Biochemist: The target is an XRE-family helix-turn-helix transcriptional regulator from Selenomonadaceae: MRLTELRKEKKISQKEFSLIFNVAQNTVSQWETGKRSIDTETLKKIADYFMVTTDYLLGLDEIKSRPSHLEISEDDITLLQKIKNLSPDKREIVDTVIKVNNSDKK

The starting nanobody, numbered sequentially rather than by an antibody scheme: QVQLAESGGGLVQPGGSLRLSCSASGGRSILNFWGWYRQAPGKQRELVASILMRNFVLTNYADSVKGRFTISRDNVEKRVYLEMNNLKPEDTAVYYCNAQSRDGVYWGQGTQVTVSS

In silico complex, binder last:
Amino acid sequence: MRLTELRKEKKISQKEFSLIFNVAQNTVSQWETGKRSIDTETLKKIADYFMVTTDYLLGLDEIKSRPSHLEISEDDITLLQKIKNLSPDKREIVDTVIKVNNSDKK
Amino acid sequence: QVQLAESGGGLVQPGGSLRLSCSASGGRSILNFWGWYRQAPGKQRELVASILMRNFVLTNYADSVKGRFTISRDNVEKRVYLEMNNLKPEDTAVYYCNAQSRDGVYWGQGTQVTVSS
Repeated sequence: MRLTELRKEKKISQKEFSLIFNVAQNTVSQWETGKRSIDTETLKKIADYFMVTTDYLLGLDEIKSRPSHLEISEDDITLLQKIKNLSPDKREIVDTVIKVNNSDKK
Repeated sequence: QVQLAESGGGLVQPGGSLRLSCSASGGRSILNFWGWYRQAPGKQRELVASILMRNFVLTNYADSVKGRFTISRDNVEKRVYLEMNNLKPEDTAVYYCNAQSRDGVYWGQGTQVTVSS
């Protein structure tokens, strides 16, 4: 389970996390050490908070997010992959074009 | 890069009401978590209210403000509110907006709330 990892990436304490999910801090500690299981409904909410799949949260998958979490199409995924493969200087050109066109919409 | 701006703070008498607002601008991130924190002089920052709102809605409040404060999100855009009713001198603090995306945690500069006669 990636709960400790994901929590620390956001730099929030077990106490803060427990308040967000309305549980005792000891419950969070027991989840992270594996002494207590997480019920299915709470697991879904934790995954939604971190914006990851439940499989990623459980450590069963390396794919952190699915397109359905981001409301994106297959065409959007293809475009993103093309953008990710650009060299840094060409990426900057694309970012500039997008920034200019979006800033002028009123 | 997401930037947060708080407004609505000020001086109010005990028993009065204030509405804090926080808006986000810039950045491309989906903000699925919003929180209001406060810090009084000489005390640690504390979570006052939070809202997780994407596929699930989860709100939480500090015990000291339950029944008096309400967190809500604007249906239109990246904005969150804190309705503060029946204010008490112990509510005096700098109130900070917090918003979070998958990969980022963002903070406003804070707005002063003072409850005094």

Structural biologist: All the structures and binding effects here are computed, not measured.

Biochemist: Would F33M with R54N tighten or loosen the grip on the target?

Structural biologist: Loosen it greatly, the prediction says. In CDR1, F33 packs against the target's I20 and Y49. In CDR2, R54 forms a salt bridge with target D48 and touches M51 and H69. The variant has no reliable pose, so lost aromatic packing is only a suspect.

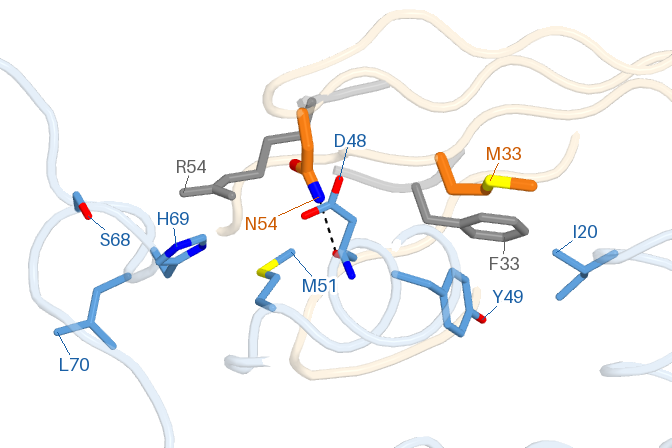
R54N and F33M near target I20, D48, Y49 and M51, with old side chains gray, new ones orange and target residues blue. Each close-up shows one of several predicted models, with close polar atoms joined by dashes; some don't hold up in repeat predictions, and the text doesn't count them.

Biochemist: What's the binding verdict on S50N, F56I and D103N?

Structural biologist: Unfavorable: much weaker predicted binding. S50 only grazes target I20, and D103 has no steady partner. F56 lies against target K44 and D48, where branched isoleucine may fit poorly, but the new complex is too uncertain to tell.

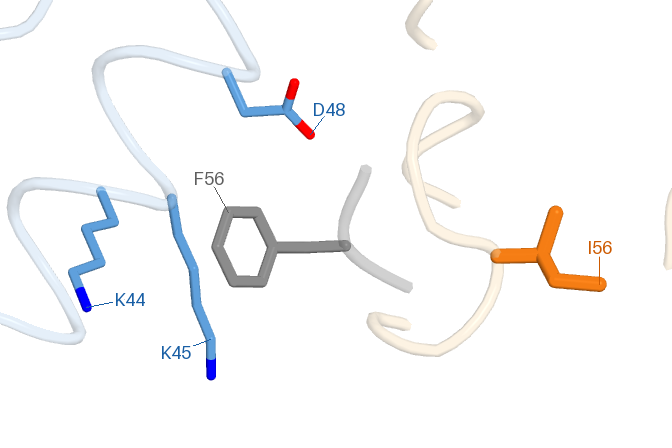
F56I laid onto the earlier pose, beside target K44, K45 and D48.

Biochemist: Would I regret ordering L52V with D103E?

Structural biologist: Probably; modelled binding gets worse. L52 in CDR2 packs on target Y49, which shorter valine might struggle to reach. D103E lengthens a side chain with no regular contact. No convincing pose emerges.

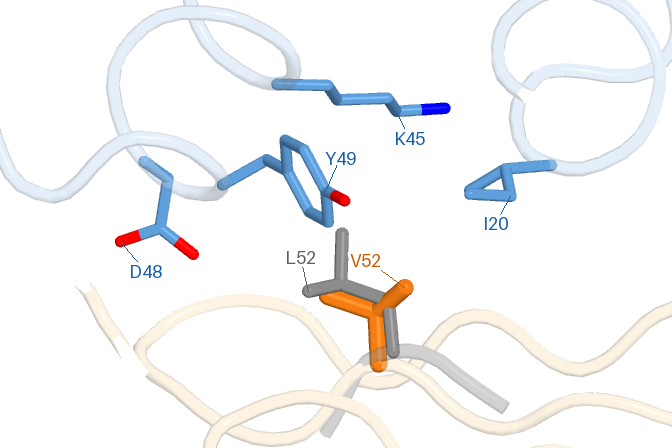
L52V near target K45, D48 and Y49.

Biochemist: Rank L58I with V105P against the incumbent, still our starting design.

Structural biologist: The incumbent is predicted to bind more strongly. L58 rests on target F21, and V105 in CDR3 on target K10. Proline could distort that loop, though the variant's placement is unresolved.

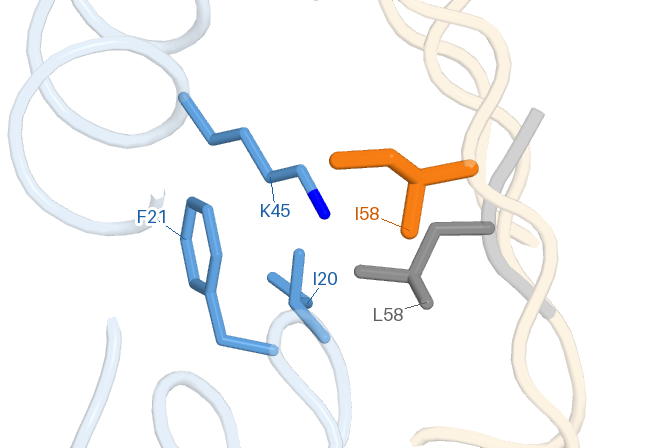
L58I near target I20, F21 and K45.

Biochemist: Should I prioritize R54K with N55V?

Structural biologist: No, computed binding falls. Lysine keeps the charge at 54, but N55 hydrogen-bonds to target D48 through both backbone and side chain, and valine's side chain cannot. That is a possible cost, without a trustworthy pose to confirm it.

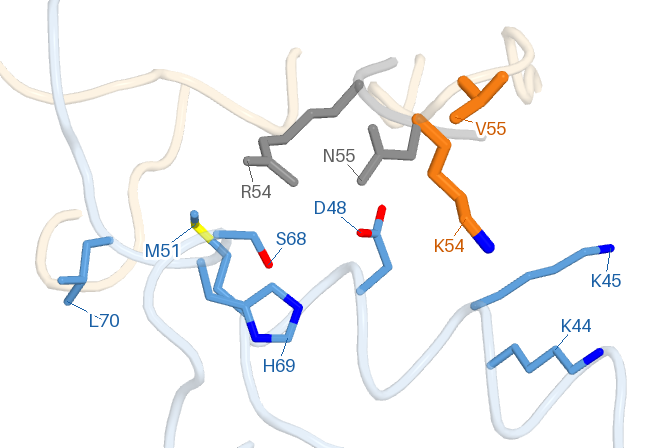
R54K and N55V near target D48, M51 and H69.

Biochemist: Is binding impaired by F33L, L58Y and G104Y?

Structural biologist: Yes, in the prediction. The design removes the ring facing target I20 and Y49, while adding rings at 58, by target F21, and at 104, which just brushes target K10. It finds no dependable pose, and the effects can't be separated.

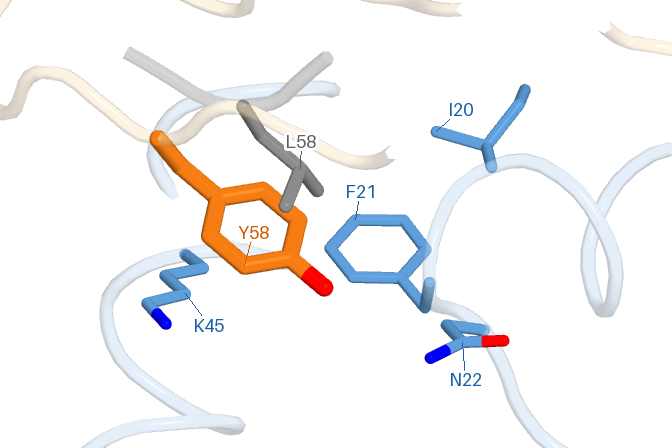
L58Y near target I20, F21 and K45.

Biochemist: Do L52M, N55H and L58M tighten or loosen the grip?

Structural biologist: Neither, likely; predicted binding is about the same. M52 still packs on target Y49, H55 keeps the hydrogen bonds to target D48, and M58 touches target I20 as well as F21. The binder's R102 adds a backbone hydrogen bond to target K10. The replacements seem to do the old jobs, and the incumbent stays.

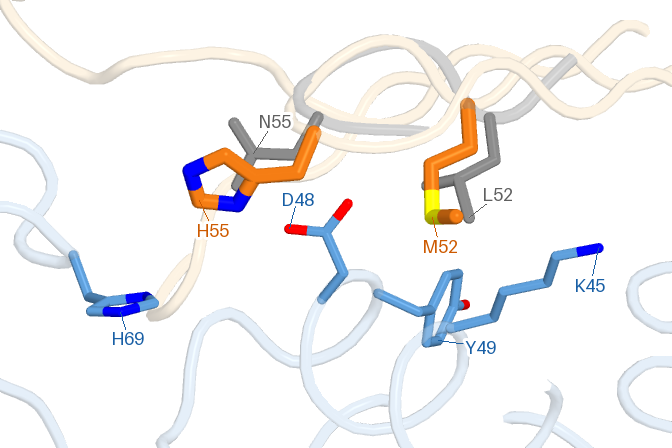
L52M and N55H near target D48 and Y49.

Biochemist: What's the verdict on F33Y with N55S?

Structural biologist: Unfavorable: weaker modelled binding. Tyrosine brings a hydroxyl to the hydrophobic contact with target I20 and Y49, and serine may be too short to bond with target D48. Both are guesses, since the pose is uncertain.

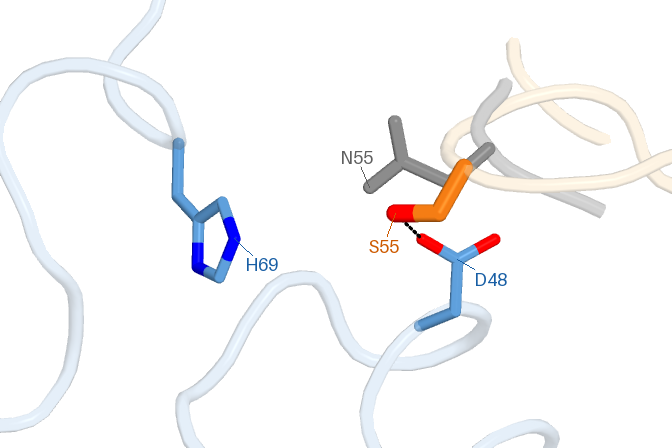
N55S near target D48 and H69.

Biochemist: Are L52Y and N55P swaps I'd regret?

Structural biologist: Probably; predicted binding gets far worse, with no credible pose. Tyrosine may crowd the space by target Y49, and proline lacks the backbone NH that could donate a hydrogen bond to target D48.

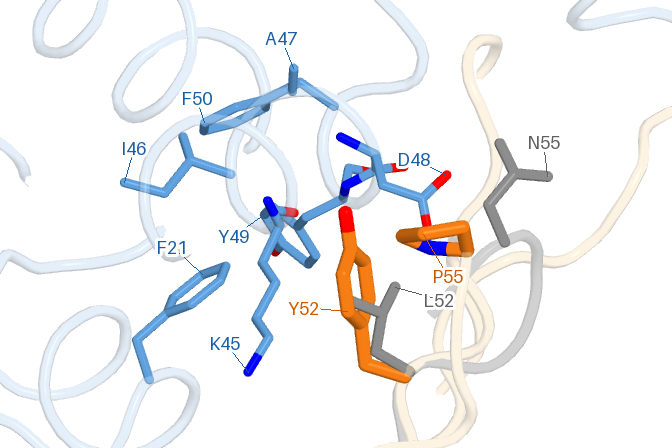
L52Y and N55P laid onto the earlier pose, near target K45, D48 and Y49.

Biochemist: Which binds more strongly, N32Q with L58S or the incumbent?

Structural biologist: The incumbent, by a wide computed margin. N32 in CDR1 hydrogen-bonds to the target backbone at D48 and Y49 and packs on M51. An extra methylene could misplace its amide, while serine gives up hydrophobic bulk by target F21. The new contacts remain unclear.

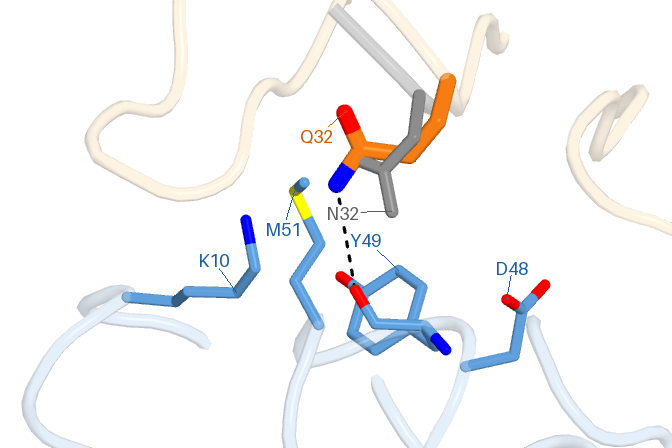
N32Q near target D48, Y49 and M51.

Biochemist: Do N32K and F56Y deserve priority?

Structural biologist: No, expected binding falls sharply, and no pose is convincing. Lysine may be too long for N32's bonds to the target backbone, although the added hydroxyl near target K44 and D48 could also matter.

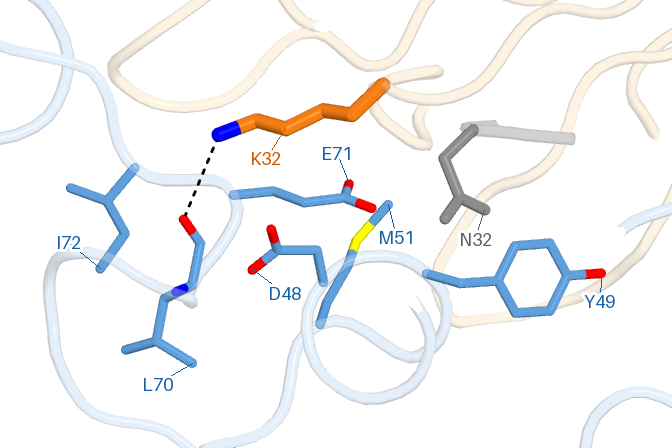
N32K near target D48, Y49 and M51.

Biochemist: Do R54K, D103Y and V105L impair binding?

Structural biologist: Yes, by prediction. They alter the charged group facing target D48, put a ring at the unpartnered 103 and enlarge the side chain on target K10. With the pose unsettled, contacts don't explain the loss.

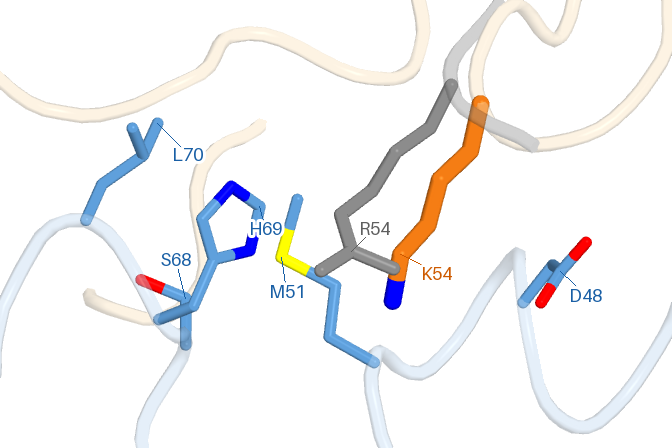
R54K near target D48, M51 and H69.

Biochemist: Would D103Y with G104D tighten or loosen the grip?

Structural biologist: Tighten it, in the model. Y103 packs on target E9, where aspartate had no steady contact and may have been repelled. D104, like the glycine, only skims target K10, but the binder's Q100 now packs against and hydrogen-bonds to that lysine. D103Y also appeared in the previous design, so its companions matter. This pair becomes the incumbent.

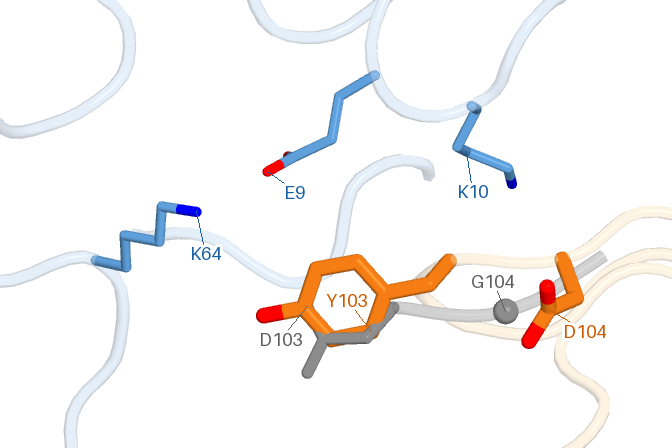
D103Y and G104D near target E9, K10 and K64.

Biochemist: And the verdict on adding N32R and L58W?

Structural biologist: Unfavorable: weaker predicted binding. R32 still touches target M51 but loses the hydrogen bonds to the D48 and Y49 backbone. W58 trades target F21 for E41, keeps K45 and hydrogen-bonds to D48. The binder's L52 gains packing, while I30, F56 and Q100 each lose some. I suspect the missing backbone bonds, though tryptophan's bulk may contribute.

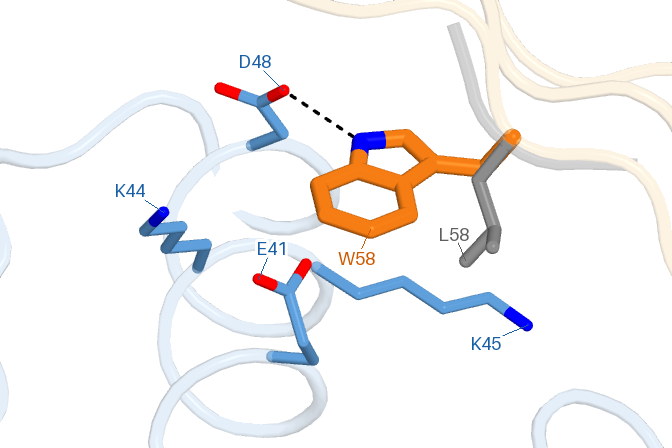
L58W near target E41, K45 and D48, with the old binder laid onto the new pose.

Biochemist: Would I regret R54G with S101G?

Structural biologist: No, modelled binding improves, and this is the new incumbent. R54 was by now only packing on target D48 and M51, with no salt bridge; glycine scarcely reaches D48. G101 keeps the backbone hydrogen bond to target K10, which needs no side chain. The binder's L52 gains packing on target D48, but N55 and F56 lose contacts, so the contacts don't readily explain the gain.

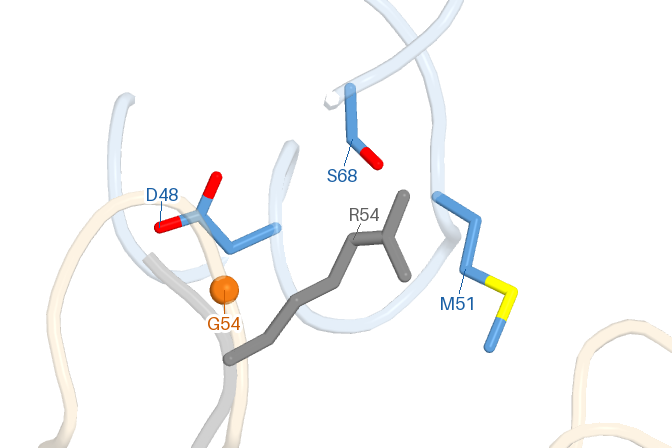
R54G near target D48 and M51.

Biochemist: Rank G54F, L58Y and Y103K against that incumbent.

Structural biologist: The variant appears far stronger in the prediction, and takes over. F54 packs on target D48 and M51, while Y58 adds target D48 to leucine's contact with K45. K103 keeps the packing on target E9 and adds a salt bridge. The binder's L52 also reaches target K45, and F56 regains its backbone bond to target D48. Broader packing and complementary charge plausibly combine, but no swap is isolated, and L58Y featured in a weaker design earlier.

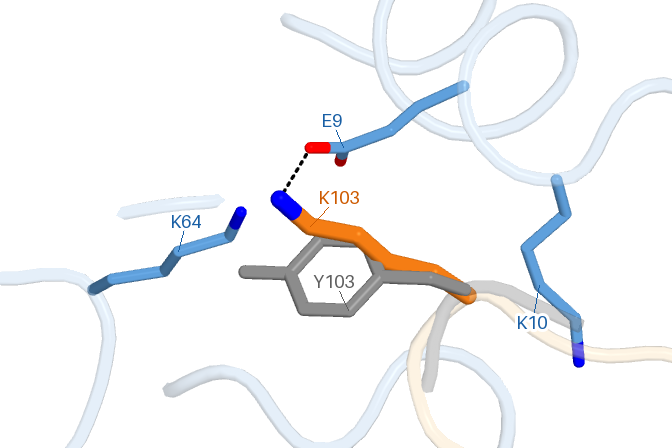
Y103K near target E9, K10 and K64.

Biochemist: Which design is best overall?

Structural biologist: That one, with a confident modelled interface and far stronger predicted binding than the start. It carries R54F, L58Y, S101G, D103K and G104D: QVQLAESGGGLVQPGGSLRLSCSASGGRSILNFWGWYRQAPGKQRELVASILMFNFVYTNYADSVKGRFTISRDNVEKRVYLEMNNLKPEDTAVYYCNAQGRKDVYWGQGTQVTVSS

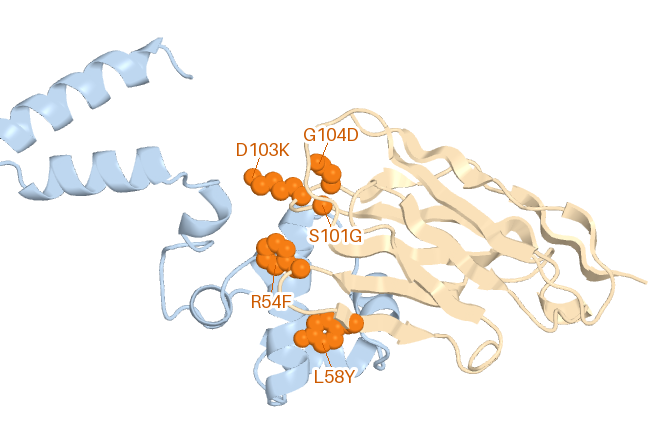
The final complex, with the target pale blue, the binder pale orange and side chains that differ from the start as orange spheres.

Biochemist: So what does this target want from a binder?

Structural biologist: The predictions favor gripping the target helix around K44, K45, D48 and Y49, plus nearby M51. On the binder, that means a short amide at 32 to bond with the target backbone, phenylalanine at 33 against target I20 and Y49, leucine or perhaps methionine at 52, and asparagine or perhaps histidine at 55 for target D48. Aromatic rings at 54, 56 and 58 cover this patch in the best design, and a positive charge at 54 is dispensable.

In CDR3, they favor Q100 and the backbone at 101 bonding to target K10, with lysine at 103 facing target E9. They argue against longer side chains at 32, replacing F33 or F56, valine or tyrosine at 52, and valine, serine or proline at 55. These swaps all came in combinations, so each individual preference remains an inference.